# Editing a minibinder against a bacterial thioesterase

How does a small protein grip a surface made mostly of loops, where greasy side chains lie among positive charges and exposed backbone? It has to cover the nonpolar parts while giving polar groups a fair replacement for the water they lose. That is the problem posed by this site on a bacterial thioesterase domain-containing protein.

The target's sequence: MNEYIHKVKYYECDRMGITHHSNYIRIMEEARVDMLDRLGYGFEKMEAEGVVSPVMEVKCQYRKPTTFQDEIRVEIHLKAVSVFKFTYGYIGRKGDDIVFTGESTHCLTENGRPLKLRERYPKLFVTD

The 64-residue starting binder: RRKEIEAIPDGDGAYLIARVYDDEDGSVLEASFFLPSRELAEAMARYLRNAAFEELKEFVEDFQ

The two are predicted to dock like this:
Amino acid sequence: MNEYIHKVKYYECDRMGITHHSNYIRIMEEARVDMLDRLGYGFEKMEAEGVVSPVMEVKCQYRKPTTFQDEIRVEIHLKAVSVFKFTYGYIGRKGDDIVFTGESTHCLTENGRPLKLRERYPKLFVTD
Amino acid sequence: RRKEIEAIPDGDGAYLIARVYDDEDGSVLEASFFLPSRELAEAMARYLRNAAFEELKEFVEDFQ
């Protein structure tokens, strides 16, 4: 299970002490980076090969508020893969409560060339 | 048979628009999406302009 733990920081909260909604996008990115690092496909390795992964779309649903020092466990999973696009799904939990859900859609490029995902990275783009 | 590829600047990024006209079935296919880097958008547009028609059509169909 791919889980990333994010502890809410003071600067992430608004004046009322509630995590500002924009920070969940950054939390999703952190979970994605952490998972890729664990799988051996970290940004440093991809960049050394000339591969970049633009984020094309992010969706987020805010289910419950979080506050300073809350620990959010973020589960990330590969939700969909096509020839050129892939989508990660995210579920963030505080204890037993879901506090946010989200999705992000990406492609991979090499010097402008969109890459065929299952041909270039067959082990990374497996959906079971 | 015919393709149109544009990278339209917007802020620090660009909208990439790829359109394919297939005379065989009369279809017009279009993909449009934002890339957060003008340099990346220009590089992709350059690649797609030079791609074989079938490769471009596969790309556009996937991004619809």

Every structure here is computed, and every statement about binding rests on a prediction rather than a measurement.

At the start, a binder loop lies against target Pro54 and Met56. The binder's first helix reaches the target loop from Thr109 to Pro114, and its second meets target Ser82 to Lys85 and Lys116. Each round edits the working design, the best so far, and its edits carry forward only if they improve on it.

## Round 1: R2K and P36S

What follows from exchanging a strand arginine for lysine and a loop proline for serine? The modelled interaction gets stronger, and both edits are kept. Binder position 2 has no lasting contact either way. Binder Pro36 rests against target Pro54, whereas Ser36 finds no steady partner. Elsewhere, binder Leu48 gains target Pro114 and binder Phe63 loses target Phe84. These shifts do not clearly explain the gain.

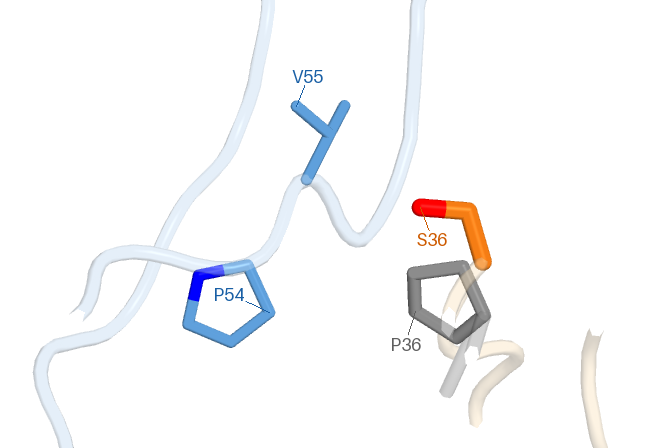
P36S near target Pro54 and Val55, with the old side chain gray, the new one orange and target residues blue. Throughout, dashed lines are the polar contacts of just the one model drawn; the discussion ignores those that don't recur across predictions.

## Round 2: Y47F and F59Y

What if the first helix gives up a hydroxyl and the second gains one? The predicted effect is strongly negative. Binder Tyr47 lies along target Gly112, Arg113 and Pro114, and binder Phe59 covers target Phe84 and Pro114. The variant has no reliable placement, so the roles of the two edits cannot be separated.

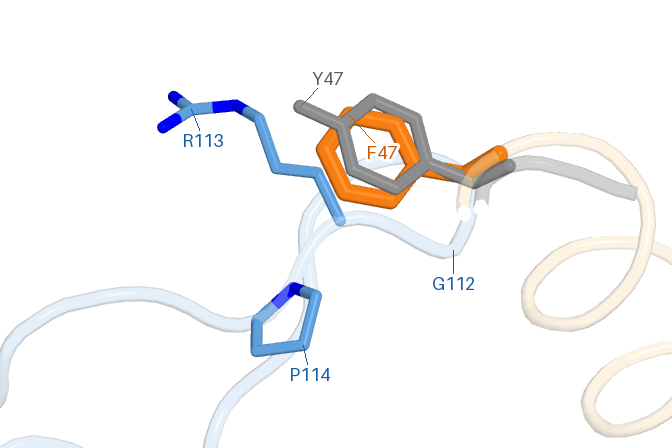
Y47F beside target Gly112, Arg113 and Pro114.

## Round 3: F33W and F59Y

How do two larger aromatic side chains fare? The modelled interaction gets weaker. Binder Trp33 still meets target Met56, binder Tyr59 still covers target Phe84 and Pro114, and binder Phe63 even adds target Phe84 and Cys107. The contacts offer no clear cause, though a hydroxyl at 59 may be costly to bury against nonpolar rings.

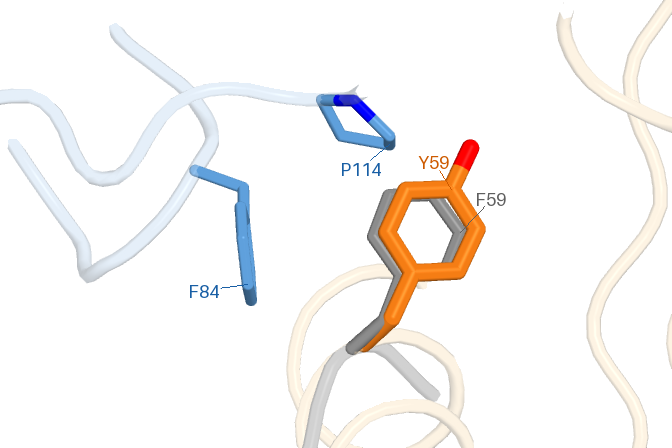
F59Y beside target Phe84 and Pro114.

## Round 4: A43V and L48K

What do a branched residue and a positive charge do in the first helix? The modelled interaction gets much weaker, and the binder cannot be placed with confidence. Binder Ala43 only grazes target Gly112, while binder Leu48 rests on target Pro114. Lysine may suit that nonpolar ring poorly, but valine, which favors helices less than alanine, could also contribute.

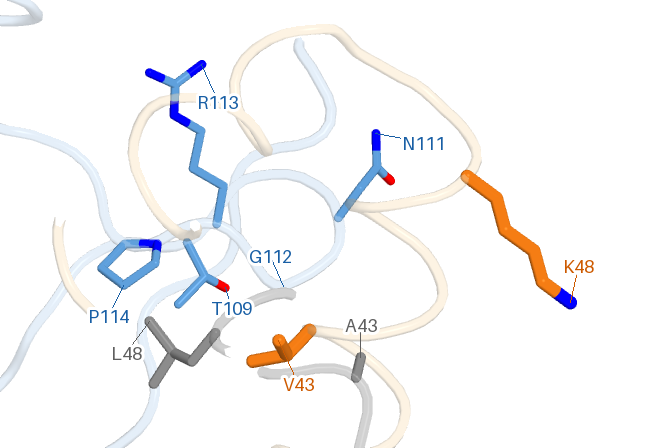
L48K and A43V, laid onto the earlier pose, near target Thr109 and Asn111 to Pro114.

## Round 5: K3R and F33P

What happens with arginine in the strand and proline in the loop? The predicted effect is positive, and both edits join the working design. Binder position 3 stays clear of the target. Binder Pro33 only brushes target Met56, which Phe33 covers, but binder Ser36 now lies against target Val55 and hydrogen-bonds to its backbone, including a backbone-to-backbone bond. Proline may shape the loop for this pairing, although neither edit is tested alone.

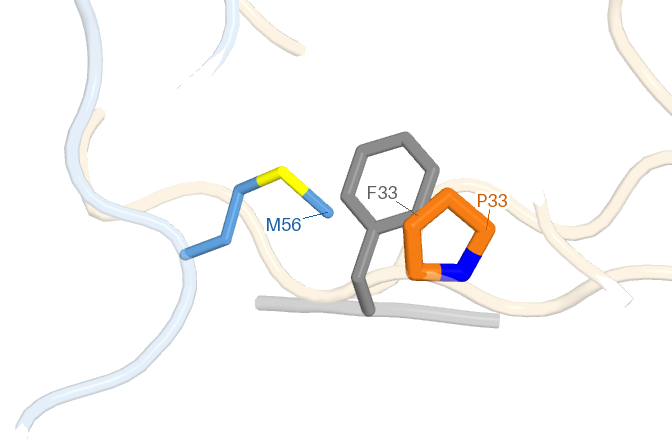
F33P beside target Met56.

## Round 6: E55K and E58Q

What comes of reversing one charge on the second helix and neutralizing another? The predicted effect is strongly negative. Binder Glu55 forms a salt bridge with target Arg113, and binder Glu58 forms one with target Lys116 while touching target Val83 and Phe84. Neither replacement can make those bridges, which plausibly explains why no dependable pose emerges.

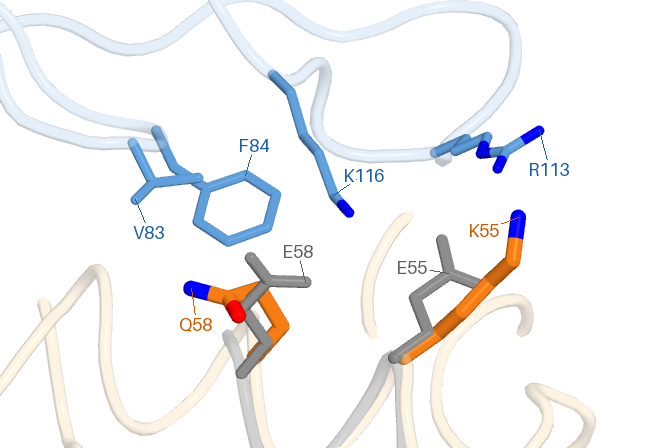
E58Q and E55K, laid onto the earlier pose, near target Val83, Phe84, Arg113 and Lys116.

## Round 7: E55R and D62E

How does the second helix respond to an arginine and a longer acid? The modelled interaction weakens sharply, leaving the placement uncertain. Arginine at 55 would replace the bridge to target Arg113 with like charges. Binder Asp62 hydrogen-bonds to target Ser82 and the backbone of target Val83 and Phe84, a fit that an extra methylene could disturb. Either edit may matter.

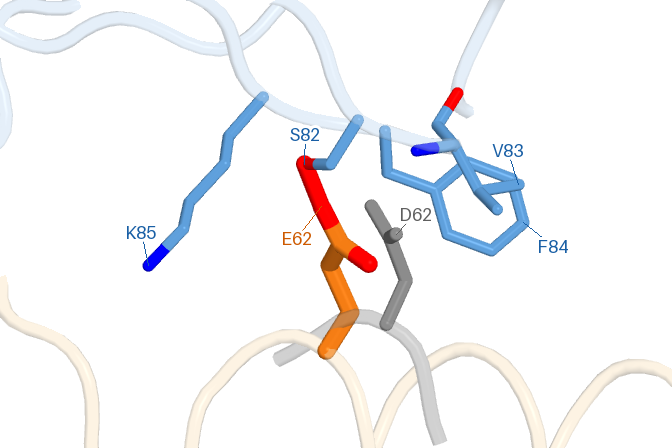
D62E beside target Ser82 to Lys85.

## Round 8: E58Y

What does an aromatic ring do at binder position 58? The modelled interaction gets much weaker. Tyr58 keeps contact with target Phe84 but loses target Val83 and the bridge to Lys116. Binder Tyr47 and Glu55 also lose their bonds to target Arg113, though binder Met44 gains target Thr109. The acid seems to help hold a wider polar network in place.

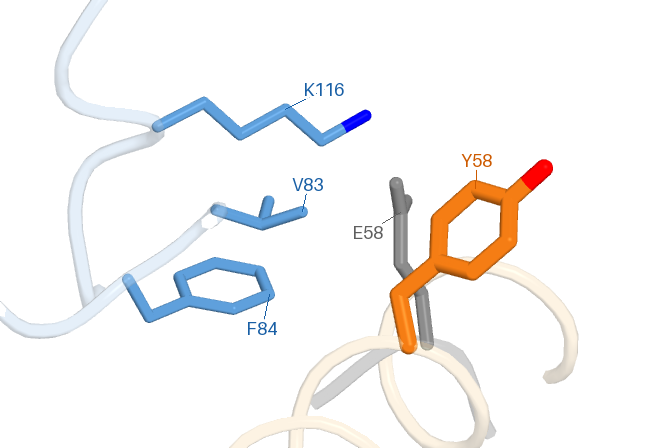
E58Y beside target Val83, Phe84 and Lys116.

## Round 9: A43Q and D62E

What if the longer acid is paired with glutamine in the first helix? The predicted effect is negative. Binder Gln43 only skims target Asn111 and Gly112. Binder Glu62 keeps the bond to target Ser82, but its backbone partners shift from target Val83 and Phe84 to Phe84 and Lys85. That shift may be the cost, though glutamine's share is unknown.

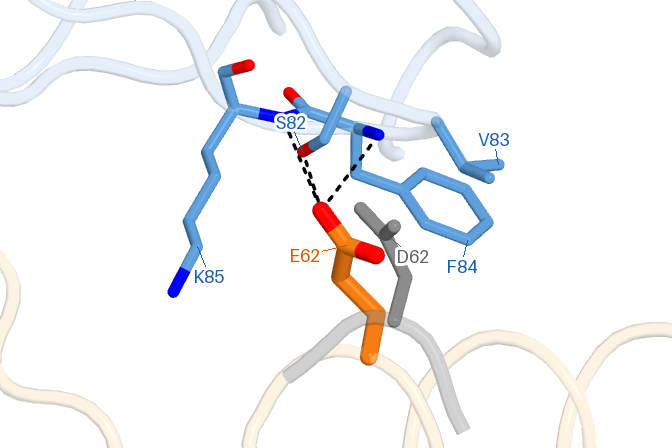
D62E among target Ser82, Val83, Phe84 and Lys85.

## Round 10: E58W and D62M

How do two hydrophobic residues perform in place of two acids? The predicted effect is large and negative, with no trustworthy pose. Tryptophan cannot reproduce binder Glu58's bridge to target Lys116, and methionine lacks the oxygens binder Asp62 offers the target's Ser82 loop. Added nonpolar surface apparently does not compensate.

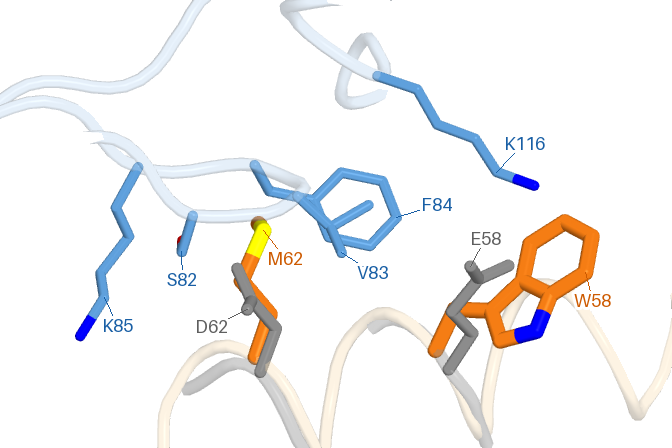
D62M and E58W, laid onto the earlier pose, near target Ser82 to Lys85 and Lys116.

## Round 11: S36A and E58L

What results from alanine in the loop and leucine in the second helix? The modelled interaction gets weaker. Binder Ala36 loses all of serine's contacts with target Val55, and binder Leu58 merely grazes target Phe84, with no bridge to Lys116. The first helix's contacts shift toward target Thr109. Two polar attachments vanish together, so either loss could be responsible.

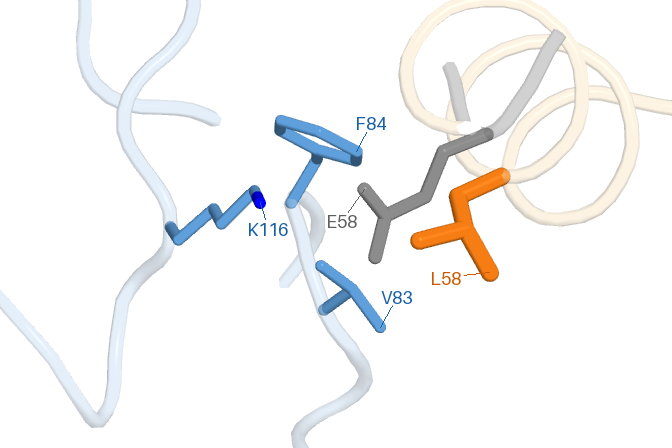
E58L beside target Val83, Phe84 and Lys116.

## Round 12: M44I

Are methionine and isoleucine interchangeable in the first helix? The modelled interaction gets far weaker. Binder Met44 touches target Pro114, and Ile44 adds target Thr109 and Gly112, yet binder Ser36 loses its hold on target Val55. The stiffer, branched side chain may reseat the binder, gaining local contact at the expense of hydrogen bonds elsewhere.

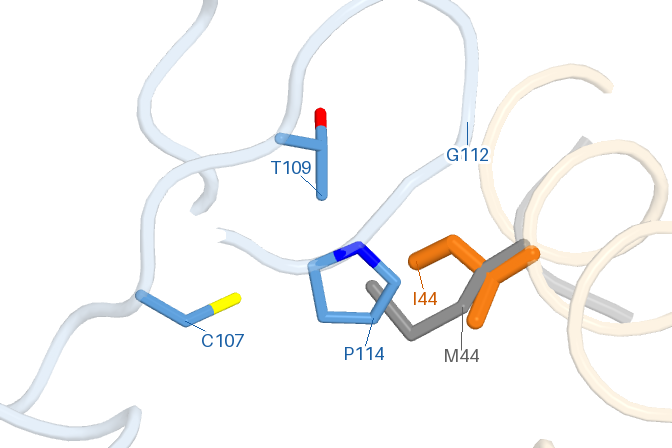
M44I near target Cys107, Thr109, Gly112 and Pro114.

## Round 13: F63M

What does a flexible chain do in place of a ring at the second helix's end? The modelled interaction gets stronger, and the edit is kept. Binder Phe63 touches target Met56, Phe84 and Lys85, while Met63 touches only Met56 and Lys85. Methionine may settle more comfortably between them, although the contacts alone do not explain the gain.

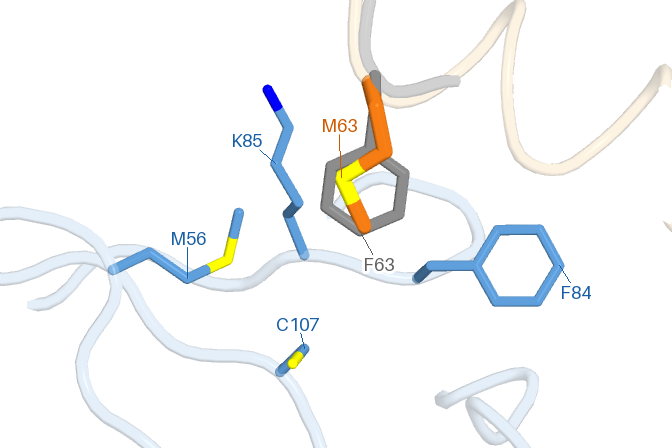
F63M near target Met56, Phe84, Lys85 and Cys107.

## Round 14: F34E and E58P

What follows from an acid in the loop and proline in the second helix? The predicted effect is heavily negative. Binder position 34 only brushes target Val55 and Met56 before and after. Binder Pro58 loses the bridge to target Lys116 and most contact with target Phe84. Since proline also disrupts helices, it is the likelier cause.

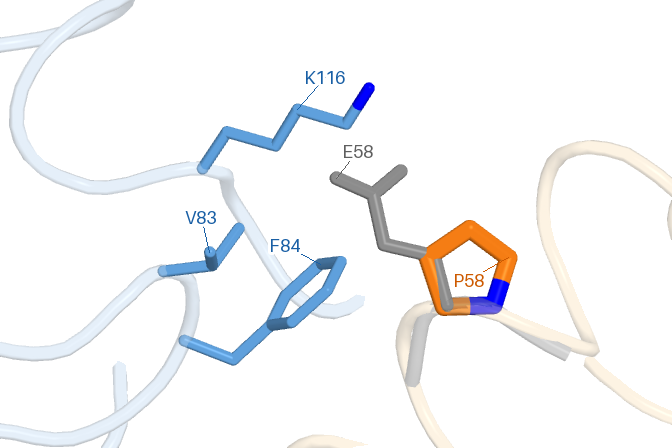
E58P beside target Val83, Phe84 and Lys116.

## Round 15: A43M

What does a longer side chain do at binder position 43? The modelled interaction is essentially unchanged, so alanine stays. Met43 lies against target Asn111 and Gly112, where Ala43 only grazes Gly112. Extra contact at this edge seems to be worth little.

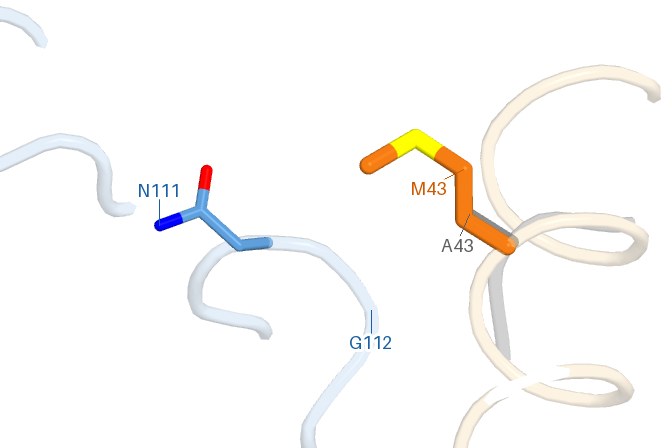
A43M beside target Asn111 and Gly112.

## Round 16: D62N

How does an amide compare with an acid of similar shape? The predicted effect is strongly negative, and the binder has no convincing placement. Asparagine removes the charge and swaps one accepting oxygen for a donor. This suggests that the target's Ser82 and neighboring backbone favor a carboxylate.

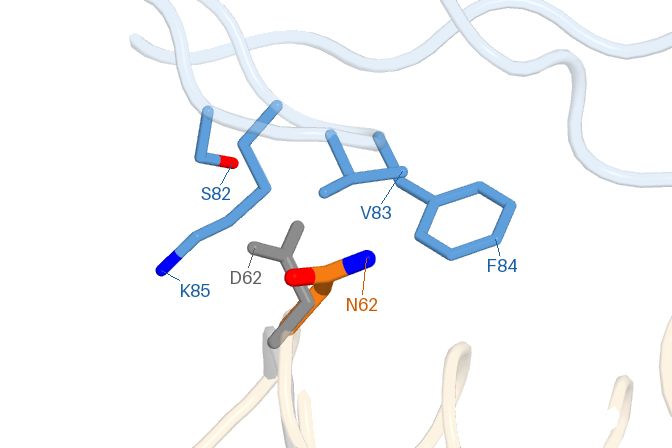
D62N, laid onto the earlier pose, near target Ser82 to Lys85.

## Round 17: L35Q and Y47E

What happens when two large side chains become more polar? The modelled interaction weakens greatly, and no reliable pose is found. Binder Leu35 covers target Pro54 and Met56, while binder Tyr47 spans target Gly112 to Pro114 and hydrogen-bonds to Arg113. Glutamate could in principle pair with that arginine, but both edits give up nonpolar surface, a plausible cost.

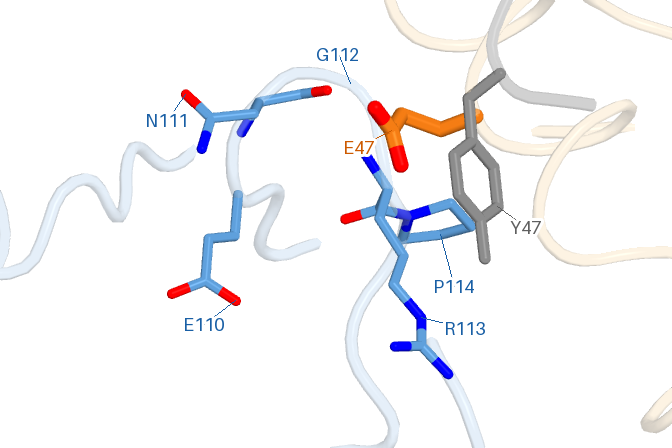
Y47E, laid onto the earlier pose, near target Glu110 to Pro114.

## Round 18: D62F

How does a ring fare at binder position 62? The predicted effect is steeply negative, with the pose left unresolved. Asp62 both touches target Val83 and Phe84 and hydrogen-bonds to their backbone. Phenylalanine is bulkier and cannot make those bonds, again suggesting a need for a short acid.

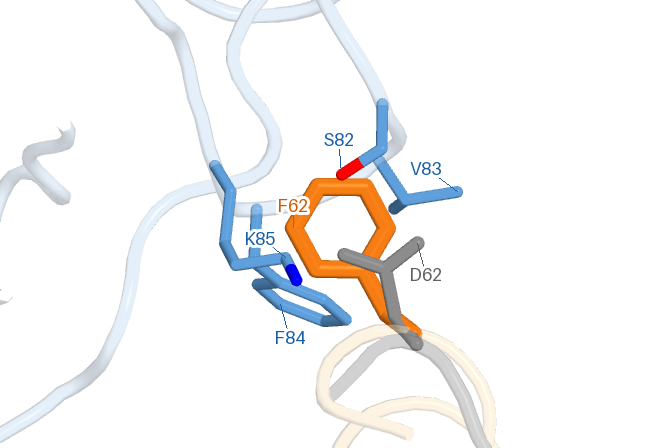
D62F, laid onto the earlier pose, near target Ser82 to Lys85.

## Round 19: E55V

What does a small hydrophobic residue do at binder position 55? The modelled interaction gets much weaker. The bridge to target Arg113 disappears, and the new valine finds no lasting partner. Binder Leu48 also loses target Pro114, while binder Leu40 and Met63 gain target Thr109 and Phe84. Like lysine and arginine here, valine lacks the negative charge that probably matters.

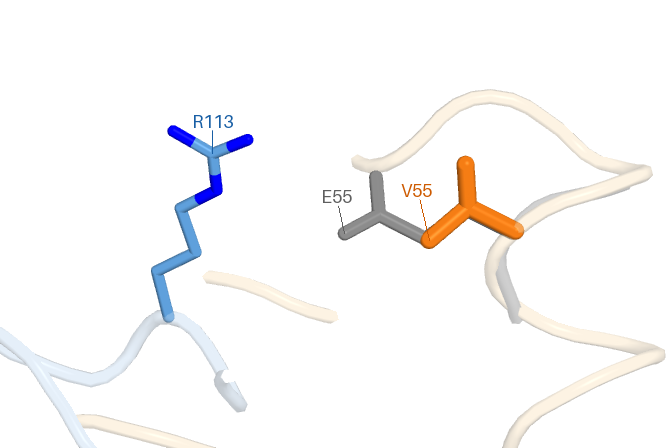
E55V near target Arg113.

## What this target wants from a binder

The best design comes from round 13 and carries R2K, K3R, F33P, P36S and F63M. Its modelled interaction is far stronger than the starting binder's, and its interface is predicted with confidence.

Its sequence: RKREIEAIPDGDGAYLIARVYDDEDGSVLEASPFLSSRELAEAMARYLRNAAFEELKEFVEDMQ

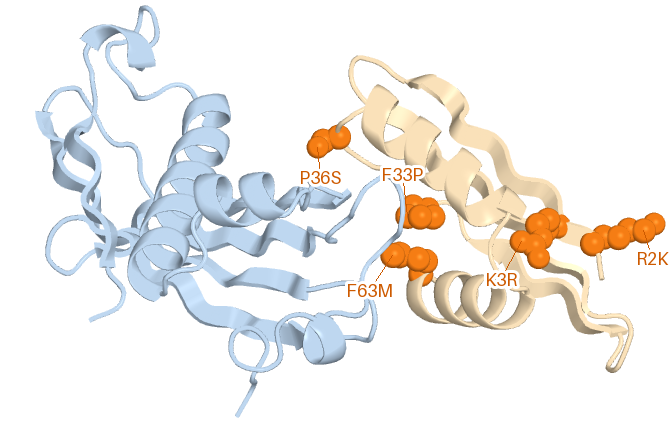
The final complex, with the target pale blue, the binder pale orange and side chains that differ from the start as orange spheres.

The predictions favor three acids on the binder's second helix: Glu55 for target Arg113, Glu58 for target Lys116, and Asp62 for target Ser82 and the adjoining backbone. A single edit at any of them is predicted to cost heavily.

They also favor nonpolar cover. Binder Leu35 and Leu40 sit on target Pro54, binder Met44, Tyr47, Leu48 and Phe59 gather around target Pro114, and Phe59 also meets target Phe84. Methionine is preferred to isoleucine at 44 and to phenylalanine at 63, though other preferences here are untested or rest on paired edits. Two polar links complete the interface: binder Tyr47 to target Arg113, and binder Ser36 to the backbone of target Val55.

The predictions argue against removing the acids, making the nonpolar positions more polar, or adding contact at the price of these salt bridges and hydrogen bonds.